The starting design is a 119-residue nanobody modelled against an acylphosphatase from Archaeoglobales. It sits across a helix and the neighbouring strands of the target, with CDR2 in the middle of the interface.

Target sequence: MRVEVYVEGVVQGVGFRYFTQRIAKEIGIKGFVKNLADGRVYIVADGDEEQLDKFLSYIKKGSRSSIVRRVEVREIEESEKFENFNIRF

Starting nanobody: QVQLVESGGGLVQAGGTLKLSCAASGSINSRFILAWYRQAPGKQRELVASIFLPSFANYADSVKGRFTISKDNAENTLYLRMNSLKPEDTAVYYCKASRRTSSGDLEYWGQGTQVTVSS

Predicted starting complex, target first:
């Protein structure tokens, strides 16, 4: 299962992408995270239902230095294979 | 094909509690986003709460901390527990199931259940 995630809040310049990568690697989520020009953070996350549920619960809480106001999630088709979880620029 | 039927509405005094149920007949799986919407007389239908994965739910600001959305995949049922009800919560409550696919969006609505909160 693969999802795309849009995160709104105080989420850029506060270590949120590194927090996201750390949690993804700990759970076994593959994909990437990047900052968007509009101030949101964009995540592509690949895993099973249990892995994704756990991952998204951490994302919704956010890191100590971030404020997560809204998280939007939707399923997307698997078109790219991911071997790890990277920060993209 | 999916059919959604809401139940559990009724008349309750302010400060009261109700639990709404939405029974699904048909194939609802974990890939569906399930939601409750409400529409008060003369207003547009608005999102109340949505749930995709069991521990990941979103709430409208006006109900956060008072309402809880949940689903039971074994019973194919969506719930909304409403605590500390206010007259402003008076509306018809609708269940929605939706899924995005490569060929377009699937969307199913229930017929609604009336919730009336008296002062």

In CDR2, the binder's F52, L53 and F56 cover a hydrophobic patch formed by target V3, L52, V71 and V73, while binder S55 hydrogen bonds to target D53. The surroundings are largely acidic. Binder S30 hydrogen bonds to target E49, and binder R31 and R99 form salt bridges with target E75.

All structures and outcomes here come from computation, not from experiment. Each round makes one or more substitutions in the parent, meaning the best design so far.

## Round 1: F56E

The F56E variant is predicted to associate with the target less readily than the parent. The phenylalanine lies against target K60, V71 and V73, and with glutamate there is no reliable binding pose. A carboxylate could in principle pair with the lysine, but it is probably a poor cover for the valines.

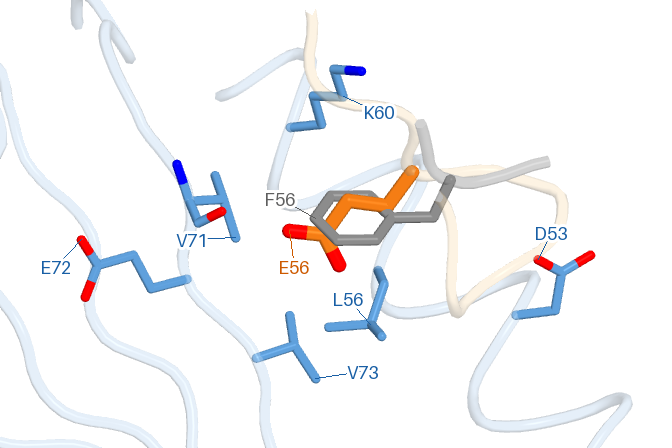
F56E laid onto the parent's pose, with the old side chain in gray, the new one in orange and target residues, including K60, V71 and V73, in blue. Only one of the repeated predictions is pictured each time, with dashes for its possible hydrogen bonds; the text counts only contacts that most of the models share.

## Round 2: F56W and A57E

Against the parent, the combination of F56W and A57E is expected to lose on binding. It enlarges the ring over the target's valines and adds a charge where the binder's backbone hydrogen bonds to target K60. The variant cannot be placed with confidence, and either substitution could be responsible.

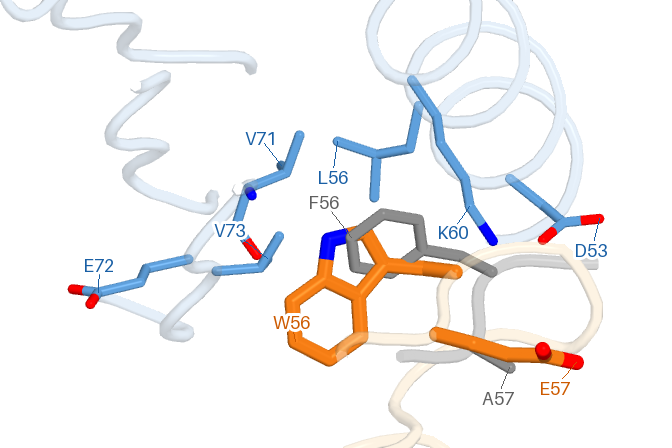
F56W and A57E near target L56, K60, V71 and V73.

## Round 3: F52G

The F52G variant's predicted hold on the target is looser than the parent's. Binder F52 rests on target V3 and V73. Glycine removes that nonpolar cover and makes the loop more flexible, either of which could explain why no clear pose emerges.

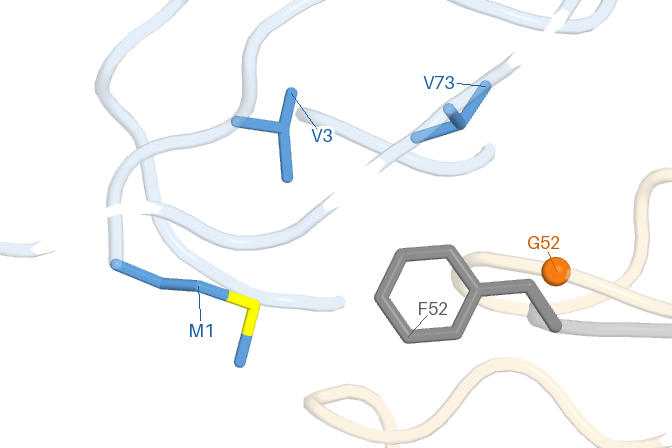
F52G beside target M1, V3 and V73.

## Round 4: S30H and F52H

Given S30H and F52H, the nanobody is predicted to bind worse than the parent. Histidines replace both the serine that bonds to target E49 and the phenylalanine over target V3 and V73, and the pose becomes uncertain. A smaller, more polar ring may suit the valines poorly, though its effect cannot be separated from that of S30H.

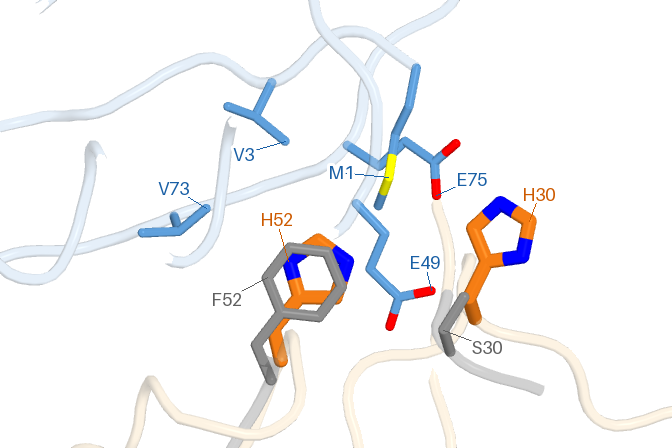
S30H and F52H with target V3, E49 and V73.

## Round 5: L53I and R99I

With L53I and R99I, the binder is expected to associate less readily than the parent. Binder L53 sits against target L52 and D53, and binder R99 pairs with target E75. Isoleucine changes the shape of the first side chain and removes the charge of the second. There is no dependable pose to suggest which matters more.

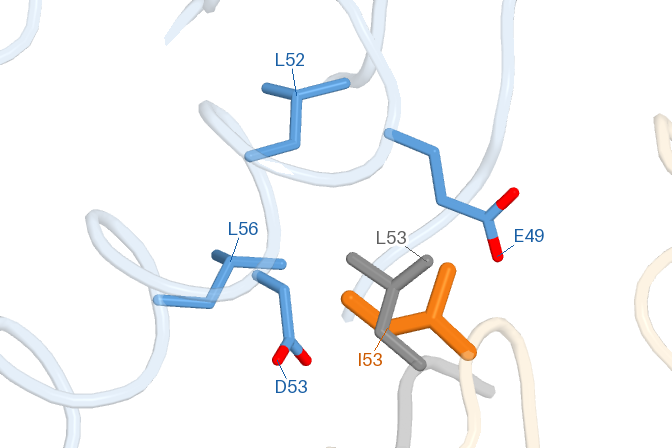
L53I among target E49, L52, D53 and L56.

## Round 6: S55M and S102N

Together, S55M and S102N are predicted to lose to the parent on binding. Binder S55 bonds to target D53 through both backbone and side chain, while binder S102 touches target E77. Losing the hydroxyl at position 55 is a plausible cost, but the pose is unresolved and S102N may contribute.

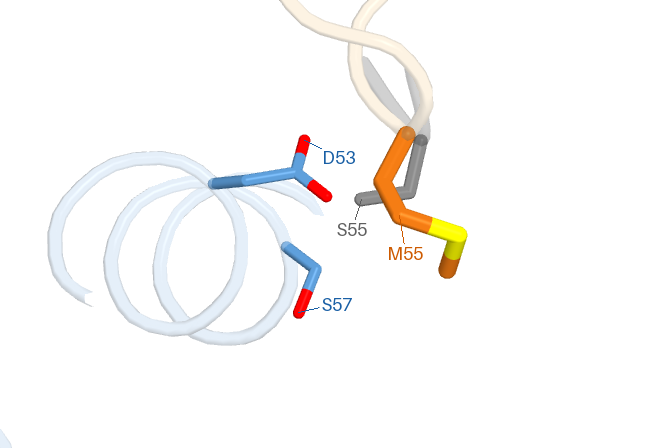
S55M next to target D53 and S57.

## Round 7: P54F

Judged against the parent, the P54F variant's modelled hold is far firmer. Proline only grazes target E49 and D53, whereas phenylalanine lies along target E49, E50 and D53 and makes a backbone hydrogen bond to that aspartate. Even acidic side chains have nonpolar stems, which probably give the ring a surface to rest on.

Elsewhere, binder R31 gains a salt bridge to target E49 while giving up its packing against target E75. Binder F52 reaches target L56, and binder L53 reaches target M1. This variant becomes the parent.

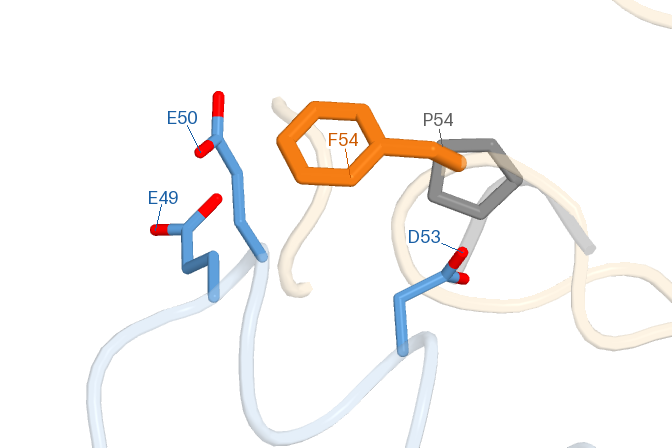
P54F alongside target E49, E50 and D53.

## Round 8: F56Y

If the binder is given F56Y, it is expected to bind much as the parent does. Tyrosine keeps the backbone bond to target D53 and the contacts with target L56 and K60, while trading target V71 and V73 for S57. A ring of similar size seems to serve equally well, and the parent keeps F56.

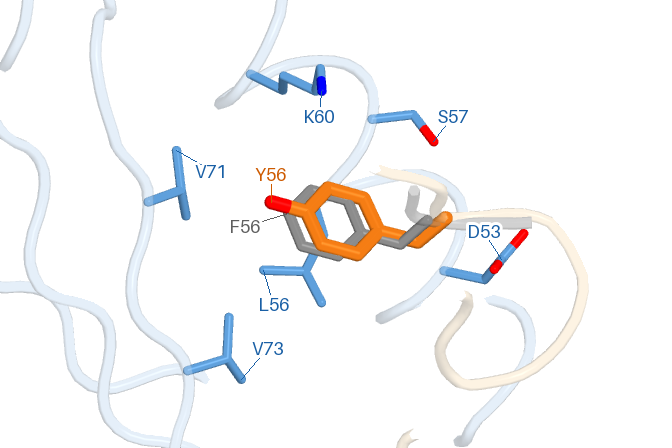
F56Y with target D53, L56, S57, K60, V71 and V73.

## Round 9: S102R

The S102R variant is predicted to associate about as readily as the parent. In this parent, the serine shares a backbone-to-backbone hydrogen bond with target E75. Arginine loses that bond and only brushes target E77, forming no salt bridge despite the opposite charges. It is not carried forward.

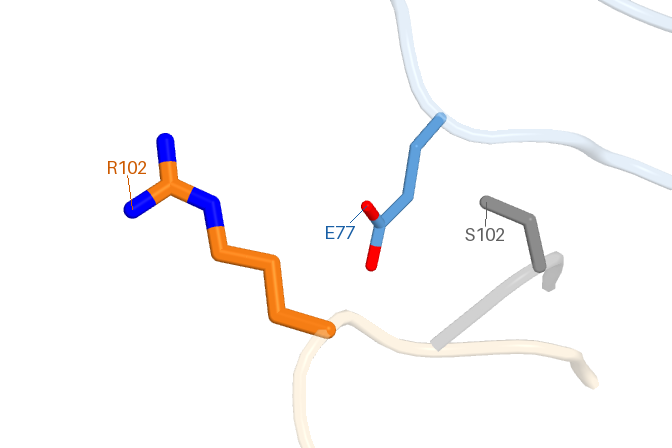
S102R near target E77, with the parent laid onto the variant's pose.

## Round 10: S103G

Against the parent, S103G roughly ties on predicted binding. The serine hydrogen bonds to target E77, while glycine makes no lasting contact. That bond appears to be worth little, perhaps because water can replace it. The parent is unchanged.

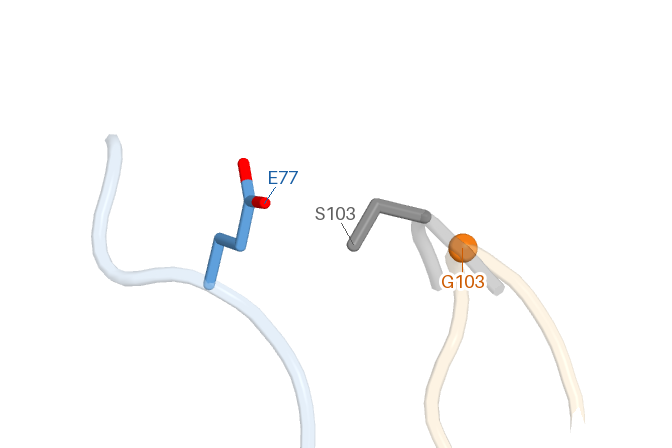
S103G and target E77.

## Round 11: S102A

The S102A variant's computed hold is neither firmer nor looser than the parent's. Like arginine, alanine gives up the backbone bond to target E75 and just skims target E77. Side chains of very different sizes seem acceptable here, and serine stays.

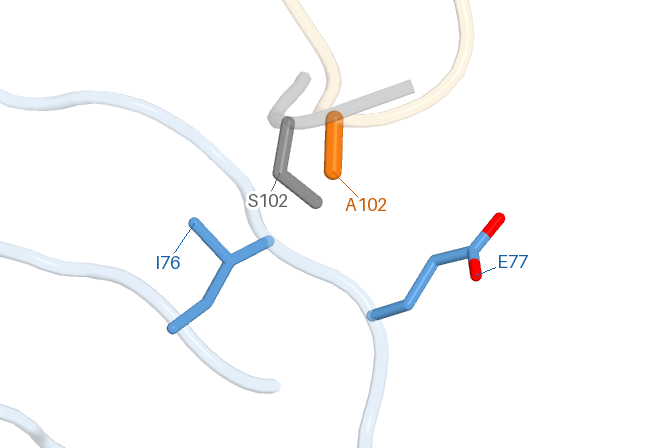
S102A beside target I76 and E77.

## Round 12: F52L

With F52L, the nanobody is predicted to bind far worse. The parent's ring spans target M1, L56 and V73, and the leucine variant finds no convincing pose. Taken with the glycine result, this suggests that the site needs a broad, flat ring and that hydrophobicity alone is not enough.

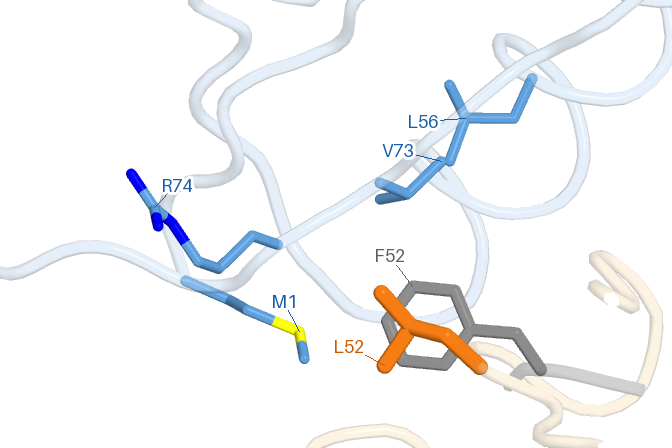
F52L among target M1, L56 and V73.

## Round 13: L53R

The L53R variant is expected to associate far less readily than the parent. The leucine nestles among target M1, E49, L52 and D53. The acids might seem to invite an arginine, but the variant has no trustworthy pose, probably because a long, charged side chain fits badly against the methionine and leucine.

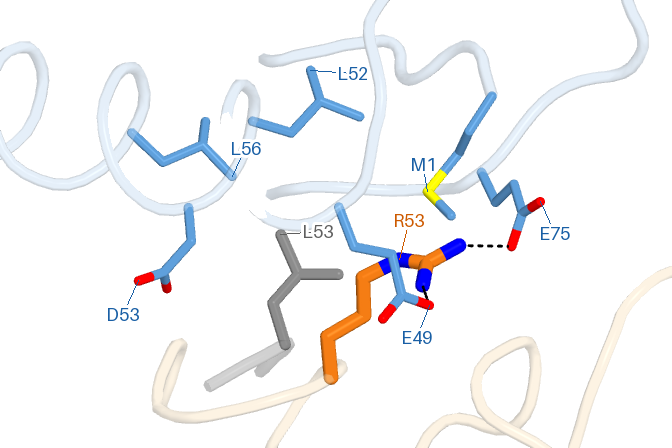
L53R with target M1, E49, L52 and D53.

## Round 14: L53F

Compared with the parent, L53F loses on computed binding. Phenylalanine keeps the leucine's partners and adds target L56, but binder F52 loses touch with target M1 and L56. The larger side chain appears to gain its contact at its neighbour's expense, so leucine stays.

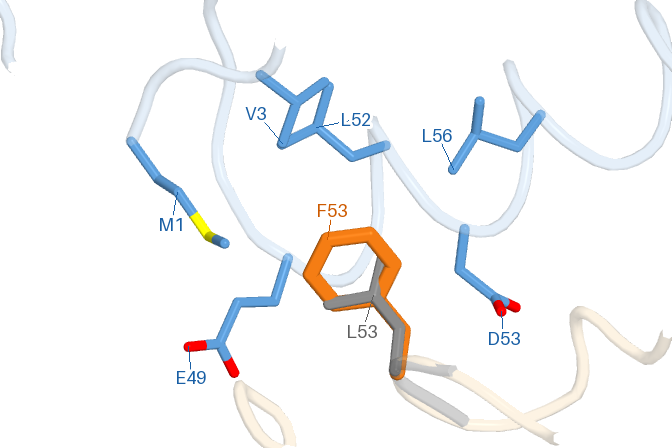
L53F near target M1, E49, L52, D53 and L56.

## Round 15: F52Y and S98I

With F52Y and S98I, the predicted hold on the target is firmer than the parent's. Tyrosine keeps an aromatic ring against target L56 and V73, though it no longer touches target M1. Binder position 98 makes no steady contact as either serine or isoleucine.

The new interactions are in CDR3, where the backbone of binder T101 hydrogen bonds to target R74 and binder D105 forms a salt bridge with the same arginine. The loop may have shifted, but neither substitution can be credited alone. Both pass into the new parent.

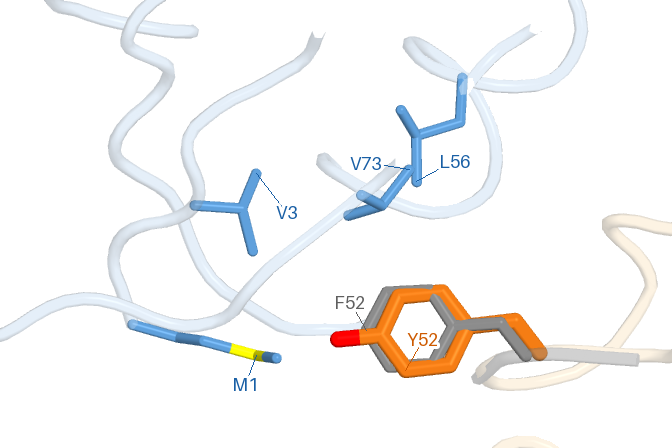
F52Y with target M1, V3, L56 and V73.

## Round 16: N58Q

If the binder is given N58Q, it is predicted to bind better than the parent. Asparagine hydrogen bonds to target K60. Glutamine instead lies against target K60 and V71 and bonds to the valine's backbone, so its extra methylene seems to supply the reach to that strand.

Binder F56 also picks up target S57, and binder R100 forms a salt bridge with target E72. Binder K64, in the framework, comes close to the like-charged target K60, apparently at a tolerable cost. N58Q is carried forward.

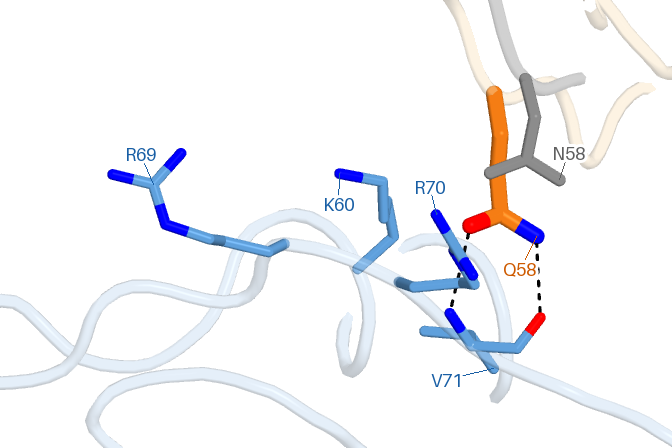
N58Q near target K60, R70 and V71.

## Round 17: R31N

The R31N variant is predicted to associate less readily than the parent. Arginine touches target M1 and forms salt bridges with target E49 and E75. Asparagine retains only E75, through packing and a hydrogen bond, and probably lacks the length and charge to serve both glutamates.

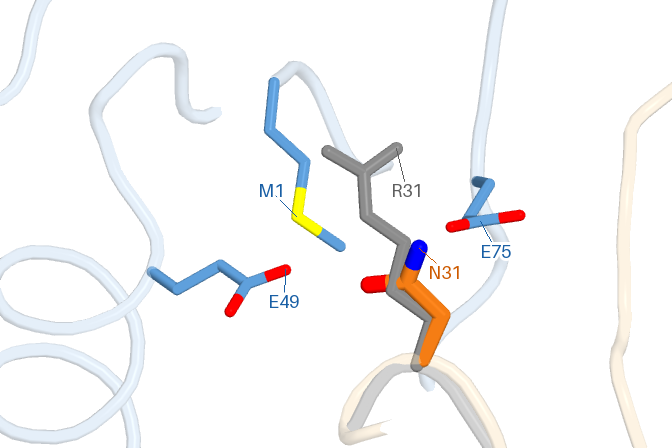
R31N with target M1, E49 and E75.

## Round 18: F56W

Against the parent, F56W is expected to lose on binding by a wide margin. Tried here without A57E, tryptophan adds a hydrogen bond to the backbone of target L56 and a contact with target V73, but leaves target K60. Phenylalanine and tyrosine both lie against that lysine, so the bulkier ring may fit poorly. The contacts alone do not explain so large a drop.

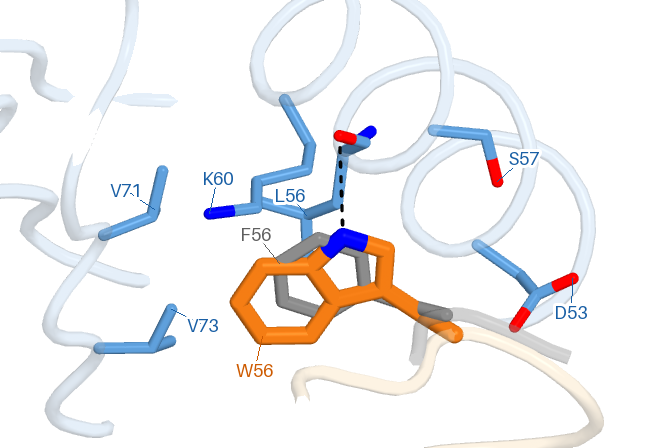
F56W among target L56, S57, K60, V71 and V73.

## Round 19: F54Y

The F54Y variant's modelled hold is about as firm as the parent's. Tyrosine preserves the contacts with target E49, E50 and D53 and adds a hydrogen bond to E49. That bond may only repay the cost of stripping water from the hydroxyl, and the parent keeps F54.

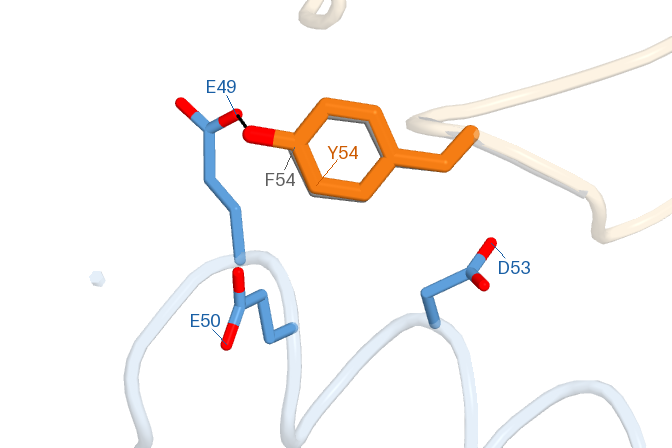
F54Y alongside target E49, E50 and D53.

## What this target wants

The best design carries F52Y, P54F, N58Q and S98I. It is predicted to bind far better than the starting nanobody, with a confidently modelled interface.

Final nanobody: QVQLVESGGGLVQAGGTLKLSCAASGSINSRFILAWYRQAPGKQRELVASIYLFSFAQYADSVKGRFTISKDNAENTLYLRMNSLKPEDTAVYYCKAIRRTSSGDLEYWGQGTQVTVSS

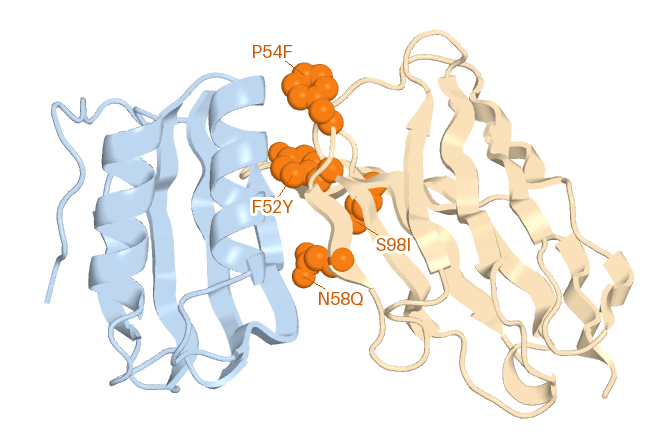
The final complex, with the target in pale blue, the binder in pale orange and the side chains that differ from the start as orange spheres.

The predictions favor a closely fitted, aromatic CDR2. Binder position 54 does well with phenylalanine or tyrosine along the target's acidic helix. The same rings suit position 56, against target L56 and K60, and position 52, over target L56 and V73, although tyrosine at 52 is only tested together with S98I. Leucine is preferred at binder position 53, and glutamine at 58, where it reaches the backbone of target V71.

Around this core, the predictions favor arginine at binder position 31, between target E49 and E75. Binder S55 and R99 also look worth keeping for their bonds to target D53 and E75, though neither is changed alone. Binder positions 102 and 103 tolerate the substitutions tried without gaining from them.

The changes to avoid, on these predictions, are removing the ring at binder position 52, putting arginine or phenylalanine at 53, putting glutamate or tryptophan at 56, and swapping the arginine at 31 for a short, neutral side chain.